Our target was a JAB domain-containing protein from Bacillaceae: MKELLFNLPDGRTLFIREPAIQKMLGYQQSNENDCEAGGILIGRILIENNHFIIDEVSEPYPTDTRKRHRFIRSQKGHQEYFNALWEEYEGRCFYLGEWHTHPEKVPLPSTVDRRGWRENLSLLYETDSLFFIIVGTEKIKVWYGKCGTGEIACMEGGWENERKTSKKTI

We started from this 80-residue minibinder: MTRTDDEVIVRIPADKLRGVRLSEVLVRAFPDPDDPRYRVAYIAAGPFNRYVVALRLLPGFEPSARFDENGDLIVRLVRA

The site on the target ran along a helix bearing Q75, Q79, F82, W86 and E87, and took in the loop at E90 to R92, strand residues I40 and Y95, and the stretch from S122 to E126. Every structure and outcome I'll describe was computed, and no affinity was measured. Each variant mutated the best binder so far, the incumbent, and was compared with it.

The first variant paired K16R with F30L. K16 grazed target L124, while F30 lay against W86, E87, E90 and G91. I'd call the pair a heavy loser for predicted binding. No reliable pose emerged. Leucine may have covered that patch less well than a flat ring, though either mutation could have been responsible.

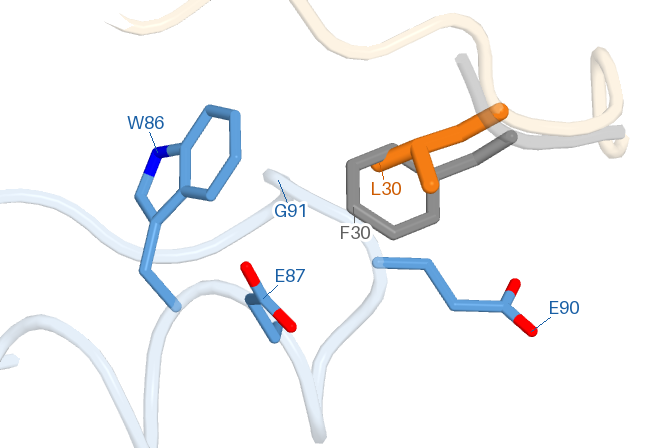
F30L beside target W86, E87, E90 and G91, with the old side chain gray, the new one orange and target residues blue. These views use one predicted model apiece and draw its polar contacts as dashes; the text follows the consensus of the predictions, so the two can differ.

Next came K16H alone, at that same glancing contact with target L124. Predicted binding strength seemed higher, and this became the incumbent. H16 packed against L124, which binder R50 stopped doing. A compact ring perhaps offered the leucine a better surface than a flexible lysine had.

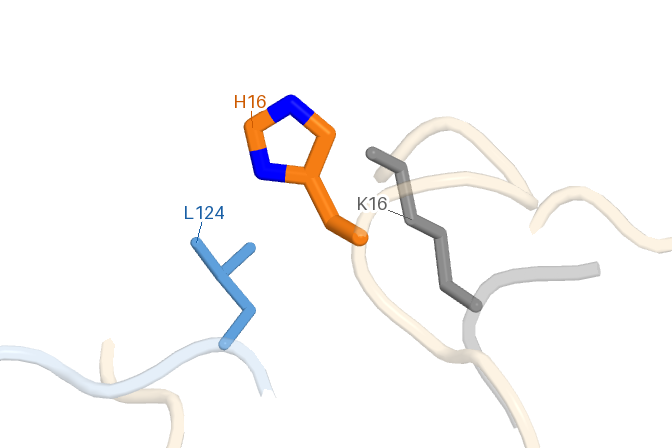
K16H beside target L124.

Then we had E24D and Y42G. E24 brushed target Q75, and Y42 rested on W86 and G91. In the model, this binder gripped far less well. D24 made no lasting contact, and G42 hardly reached W86. I suspect the missing ring, since glycine leaves a gap and can loosen a strand, but it wasn't tested alone.

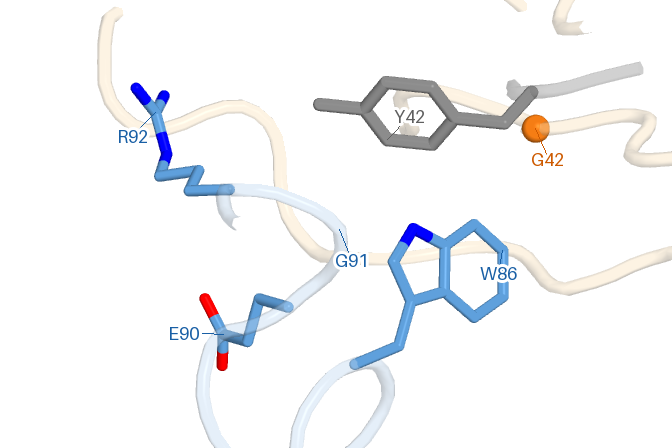
Y42G with target W86, E90, G91 and R92.

R50Q replaced an arginine that packed on target L123 and Y125 and hydrogen-bonded to the backbones of L124 and E126. I'd call it a predicted loser. Q50 kept the packing but traded both bonds for a backbone bond to Y125. Glutamine was probably too short to hold this loop the same way.

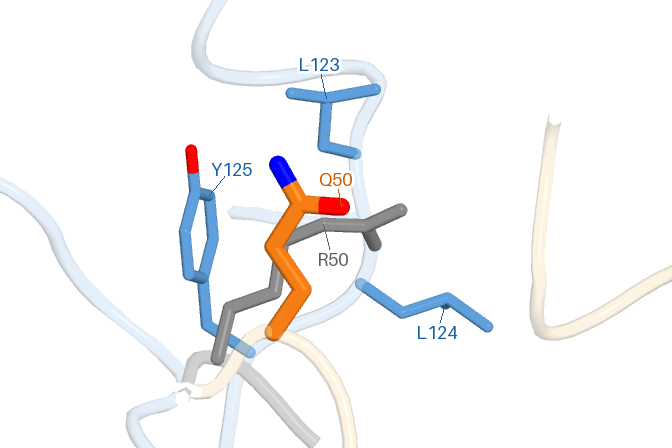
R50Q with target L123, L124 and Y125.

R18H, F48R, N49L and Y51W came together. R18 bonded to the backbone of target S122, F48 sat among I40, H78, Q79, F82 and Y95, N49 touched F82, and Y51 touched L124. Computed binding strength fell far below the incumbent's, with no dependable pose. A charge in the largely hydrophobic pocket around binder position 48 was one plausible cause.

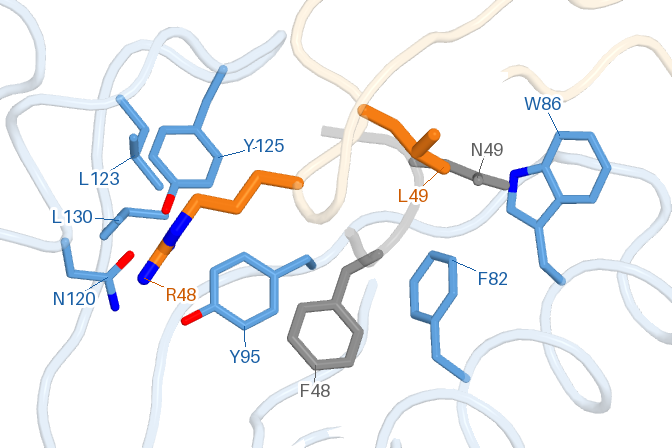
F48R and N49L, laid onto the earlier pose, near target F82, W86, Y95, L123 and Y125.

V52L enlarged a strand residue that leaned on target E126. The modelled grip was about the same, so valine stayed. L52 touched E126 too, and the extra carbon apparently found little to do.

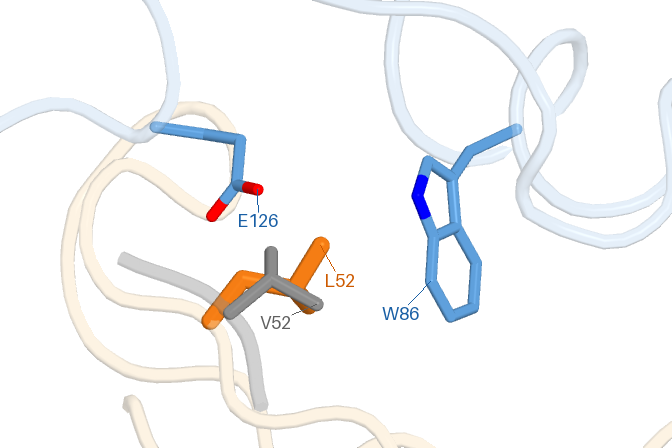
V52L with target W86 and E126.

We moved to I9V, P33E, Y42R and N49Q. I9 had no stable contact, P33 skimmed target R92, Y42 covered W86 and G91, and N49 met F82. I'd call this set a large predicted loss. Without a trustworthy pose, I could only guess that arginine replaced the tyrosine ring poorly.

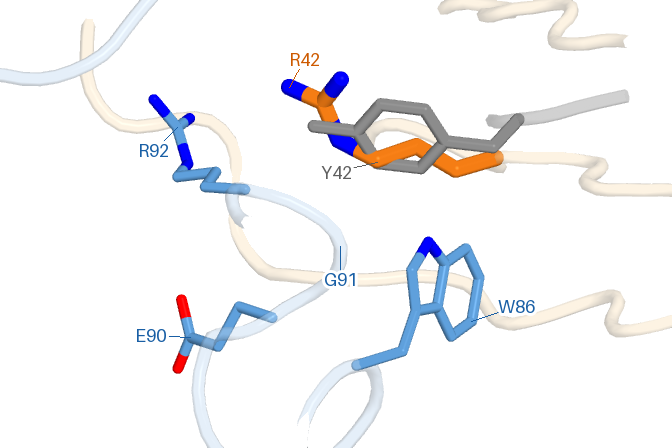
Y42R with target W86, E90, G91 and R92.

Another variant combined R18K, R28A, P31I and P47F. R18 bonded to target S122, R28 lay on W86 and formed a salt bridge with E87, P31 grazed E90, and P47 rested on Q75. Predicted binding was much weaker, and no pose was convincing. Alanine could not make that salt bridge, although the other mutations may also have hurt.

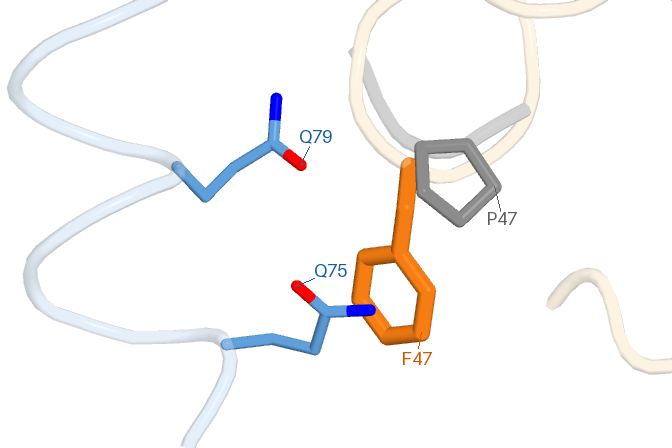
P47F with target Q75 and Q79.

Then came L26H and F48Y. L26 packed against target W86, and F48 filled the pocket by F82 and Y95, its backbone bonded to Q79. This binder was predicted to grip better and became the incumbent. H26 only brushed W86, but Y48 kept the ring's contacts and added a hydrogen bond to target R73, while binder R18 gained one to S122. The new hydroxyl may have helped, though the pair was never separated.

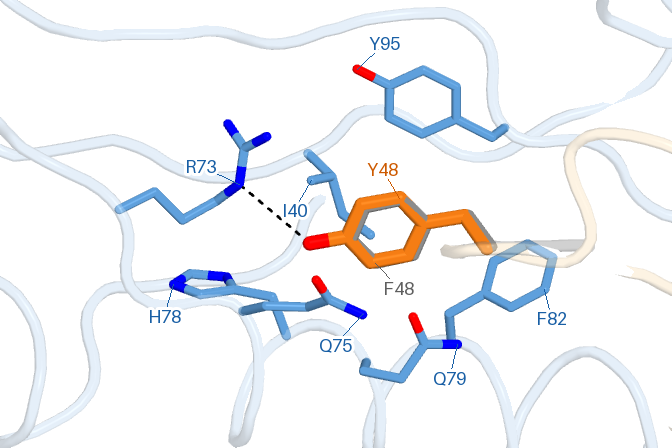
F48Y among target I40, R73, H78, Q79, F82 and Y95.

F30R and Y42E changed two rings on target W86, with F30 also touching E87 and E90, and Y42 touching G91. I'd call them a severe loss for predicted binding. No credible pose remained. The tryptophan likely preferred aromatic neighbors to charged ones, even with acids nearby to attract an arginine.

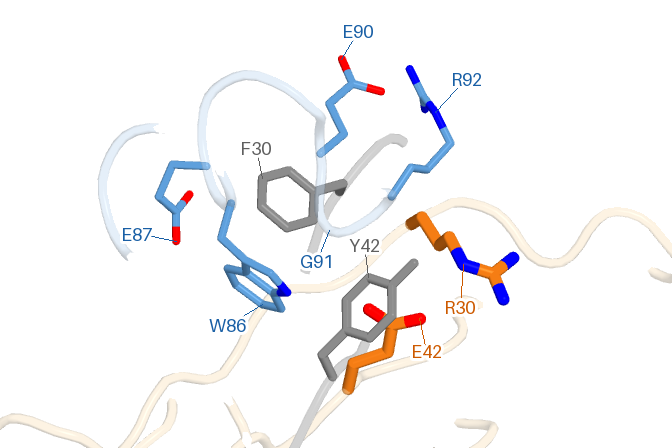
F30R and Y42E with target W86, E87, E90, G91 and R92.

Next were H16K, R18Q, E24Q and Y51R. H16 and Y51 packed on target L124, R18 bonded to S122, and E24 skimmed Q75. Computed binding strength seemed higher, so all four were carried forward. Q18 bonded to the backbones of target S122 and L124 and packed on L123 and L124. R51 kept the L124 contact and added a salt bridge to E126. Together they probably outweighed what was lost: the restored K16 only grazed L124, Q24 had no lasting contact, and binder Y48 let go of target R73 and H78.

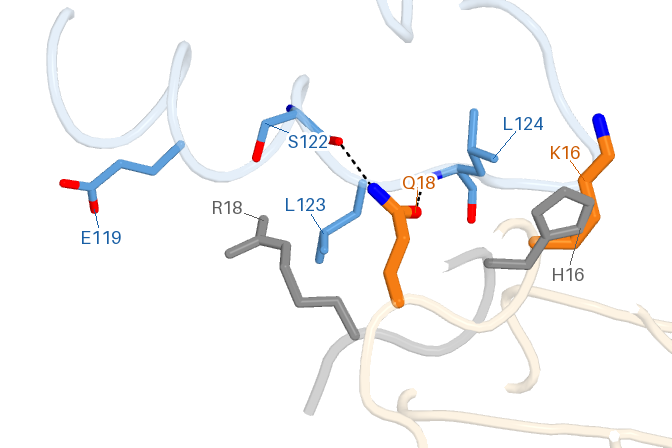
R18Q and H16K with target E119, S122, L123 and L124.

Y48R, on its own, replaced the ring lying against target I40, Q79, F82 and Y95. The modelled grip was far worse, with no reliable pose. Here one mutation was enough, which suggested that the pocket needed a neutral ring and could not easily bury a charge.

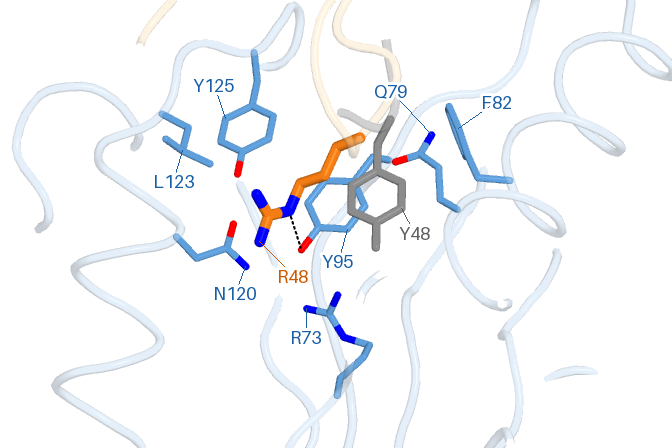
Y48R with target R73, Q79, F82, Y95, L123 and Y125.

R50M revisited the arginine that held the target loop from L123 to E126. I'd call it a loser for predicted binding. M50 packed on L123, L124 and Y125 and kept the backbone bond to E126, but its side chain could not bond to L124. Binder R51 also lost its L124 contact, though Y48 regained target R73. Both glutamine and methionine had now dropped the bond to L124, so I inferred that it mattered.

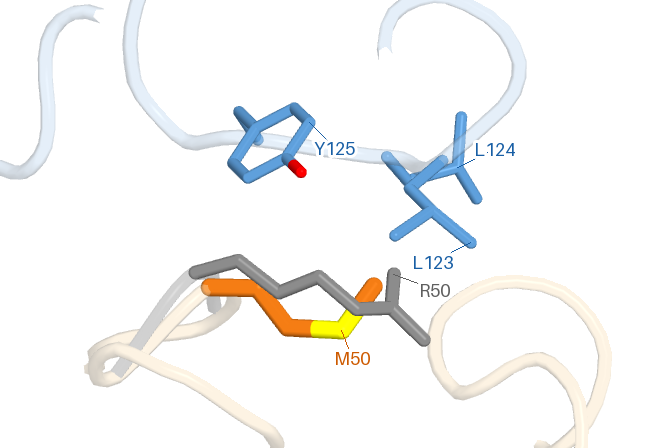
R50M with target L123, L124 and Y125.

D15Q, P33R, Y42E and N49D followed. D15 and P33 lightly touched target L124 and R92, respectively, while Y42 sat on W86 and G91, and N49 on F82. Binding was predicted to be much weaker, and no pose could be trusted. Placing two acids against aromatic surface may have been costly.

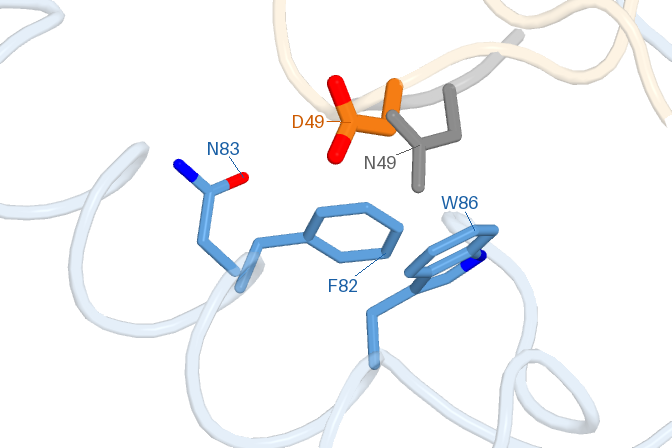
N49D with target F82, N83 and W86.

Then we had P31T, P33D, P47A and N49L. The three prolines met target E90, R92 and Q75, respectively, the first two only lightly, and N49 met F82. This binder gripped far worse in the model. The pose shifted, with L49 spreading over target F82, N83 and W86, and D33 bridging to R92 but sitting near the like-charged E90. Binder R50 lost its L123 packing and its bond to E126. Removing three prolines may have relaxed a shape the interface relied on.

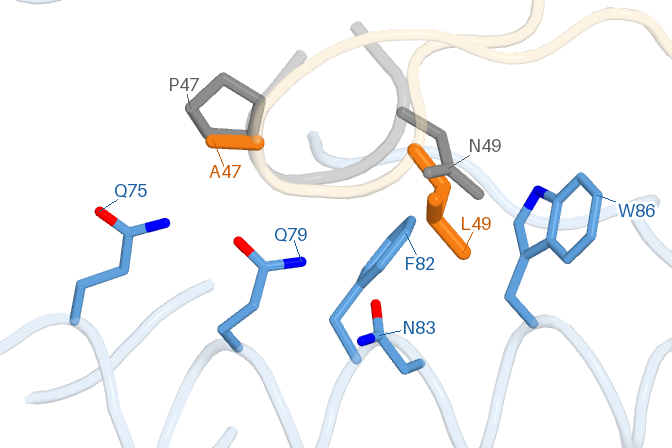
N49L and P47A with target Q75, Q79, F82, N83 and W86.

Q18F, F30E, Y42F and V52E arrived as a group. Q18 held target S122 to L124, F30 and Y42 lay on W86, and V52 packed on E126 and bonded to it through its own backbone. I'd call the group a big predicted loser. The binder moved, taking F18 to target Q75 and K76, and F42 to L124. E30 and E52 found no stable partners, and binder R28 lost its salt bridge. Both new glutamates had been placed near target acids, so repulsion was a plausible cause.

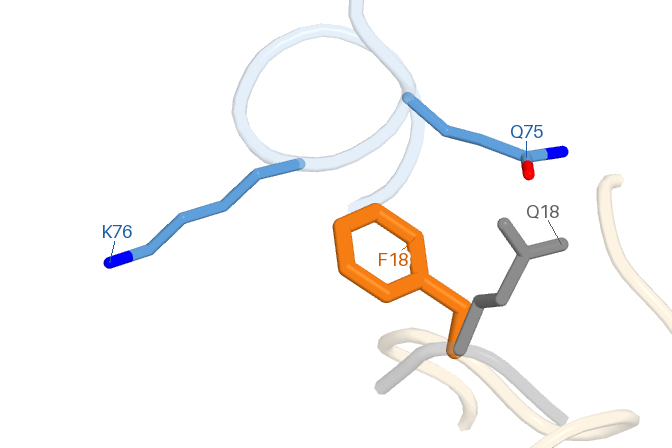
Q18F, with the old binder laid onto the new pose, beside target Q75 and K76.

Next came D15W, H26Y, Y48D and R50L. D15 brushed target L124, H26 brushed W86, Y48 filled the F82 pocket, and R50 held L123 to E126. Expected binding strength was far below the incumbent's, with no dependable pose. That fitted the earlier single mutations at binder positions 48 and 50, though I couldn't divide the blame.

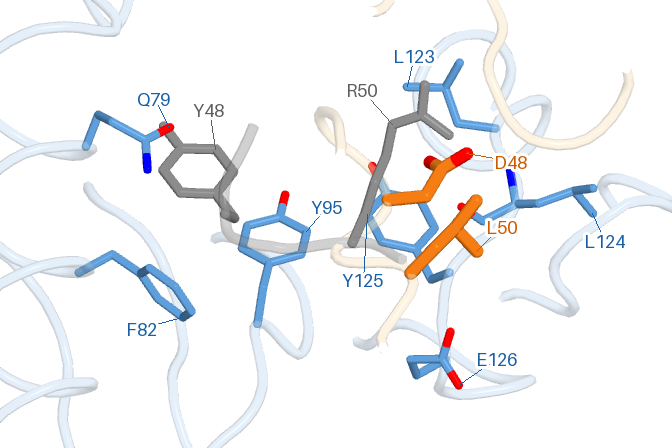
Y48D and R50L, laid onto the earlier pose, with target Q79, F82, Y95 and L123 to E126.

D15S and V52A shortened two side chains, one grazing target L124 and the other resting on E126. The predicted grip was about the same, so the incumbent stood. S15 still skimmed L124, and A52 kept both the packing and the backbone bond to E126. Side-chain size seemed to matter little at binder position 52.

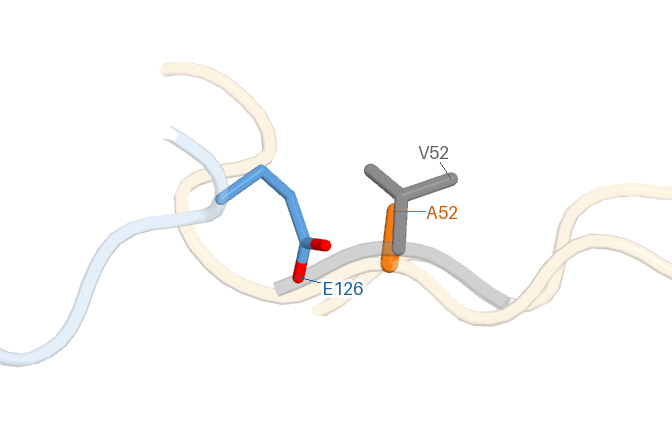
V52A beside target E126.

That left the best design carrying R18Q, E24Q, L26H, F48Y and Y51R. It had a confidently modelled interface and was predicted to bind far better than the starting design.

Its sequence was: MTRTDDEVIVRIPADKLQGVRLSQVHVRAFPDPDDPRYRVAYIAAGPYNRRVVALRLLPGFEPSARFDENGDLIVRLVRA

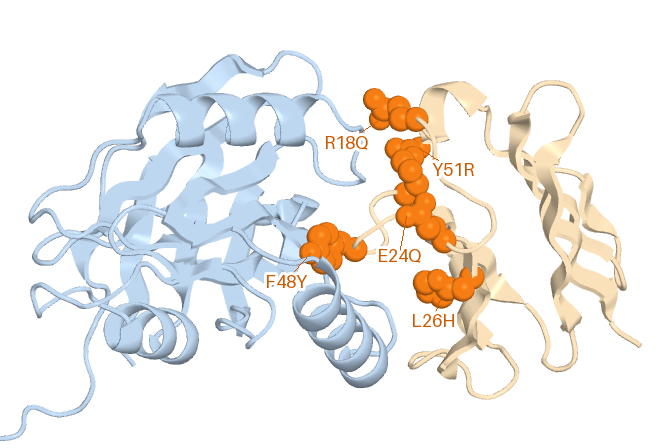
The final complex, with the target pale blue, the binder pale orange and side chains that differ from the start as orange spheres.

So what did this target want? The predictions favored an aromatic ring at binder position 48, in the pocket formed by target I40, Q79, F82 and Y95, with P47 and N49 on either side. Around target W86 they favored keeping binder F30 and Y42, along with R28 bridging to target E87, although those three were only changed alongside other mutations.

Along target S122 to E126, the predictions favored side chains that could both pack and make polar bonds. That meant binder R50 reaching the target backbone and, on evidence from a combined variant, Q18 doing likewise and R51 pairing with target E126. Binder position 52 tolerated alanine, valine or leucine. They argued against charge at binder position 48 and against replacing R50, and less directly against stripping the rings from target W86, putting acids beside the target's glutamates, or removing several prolines at once.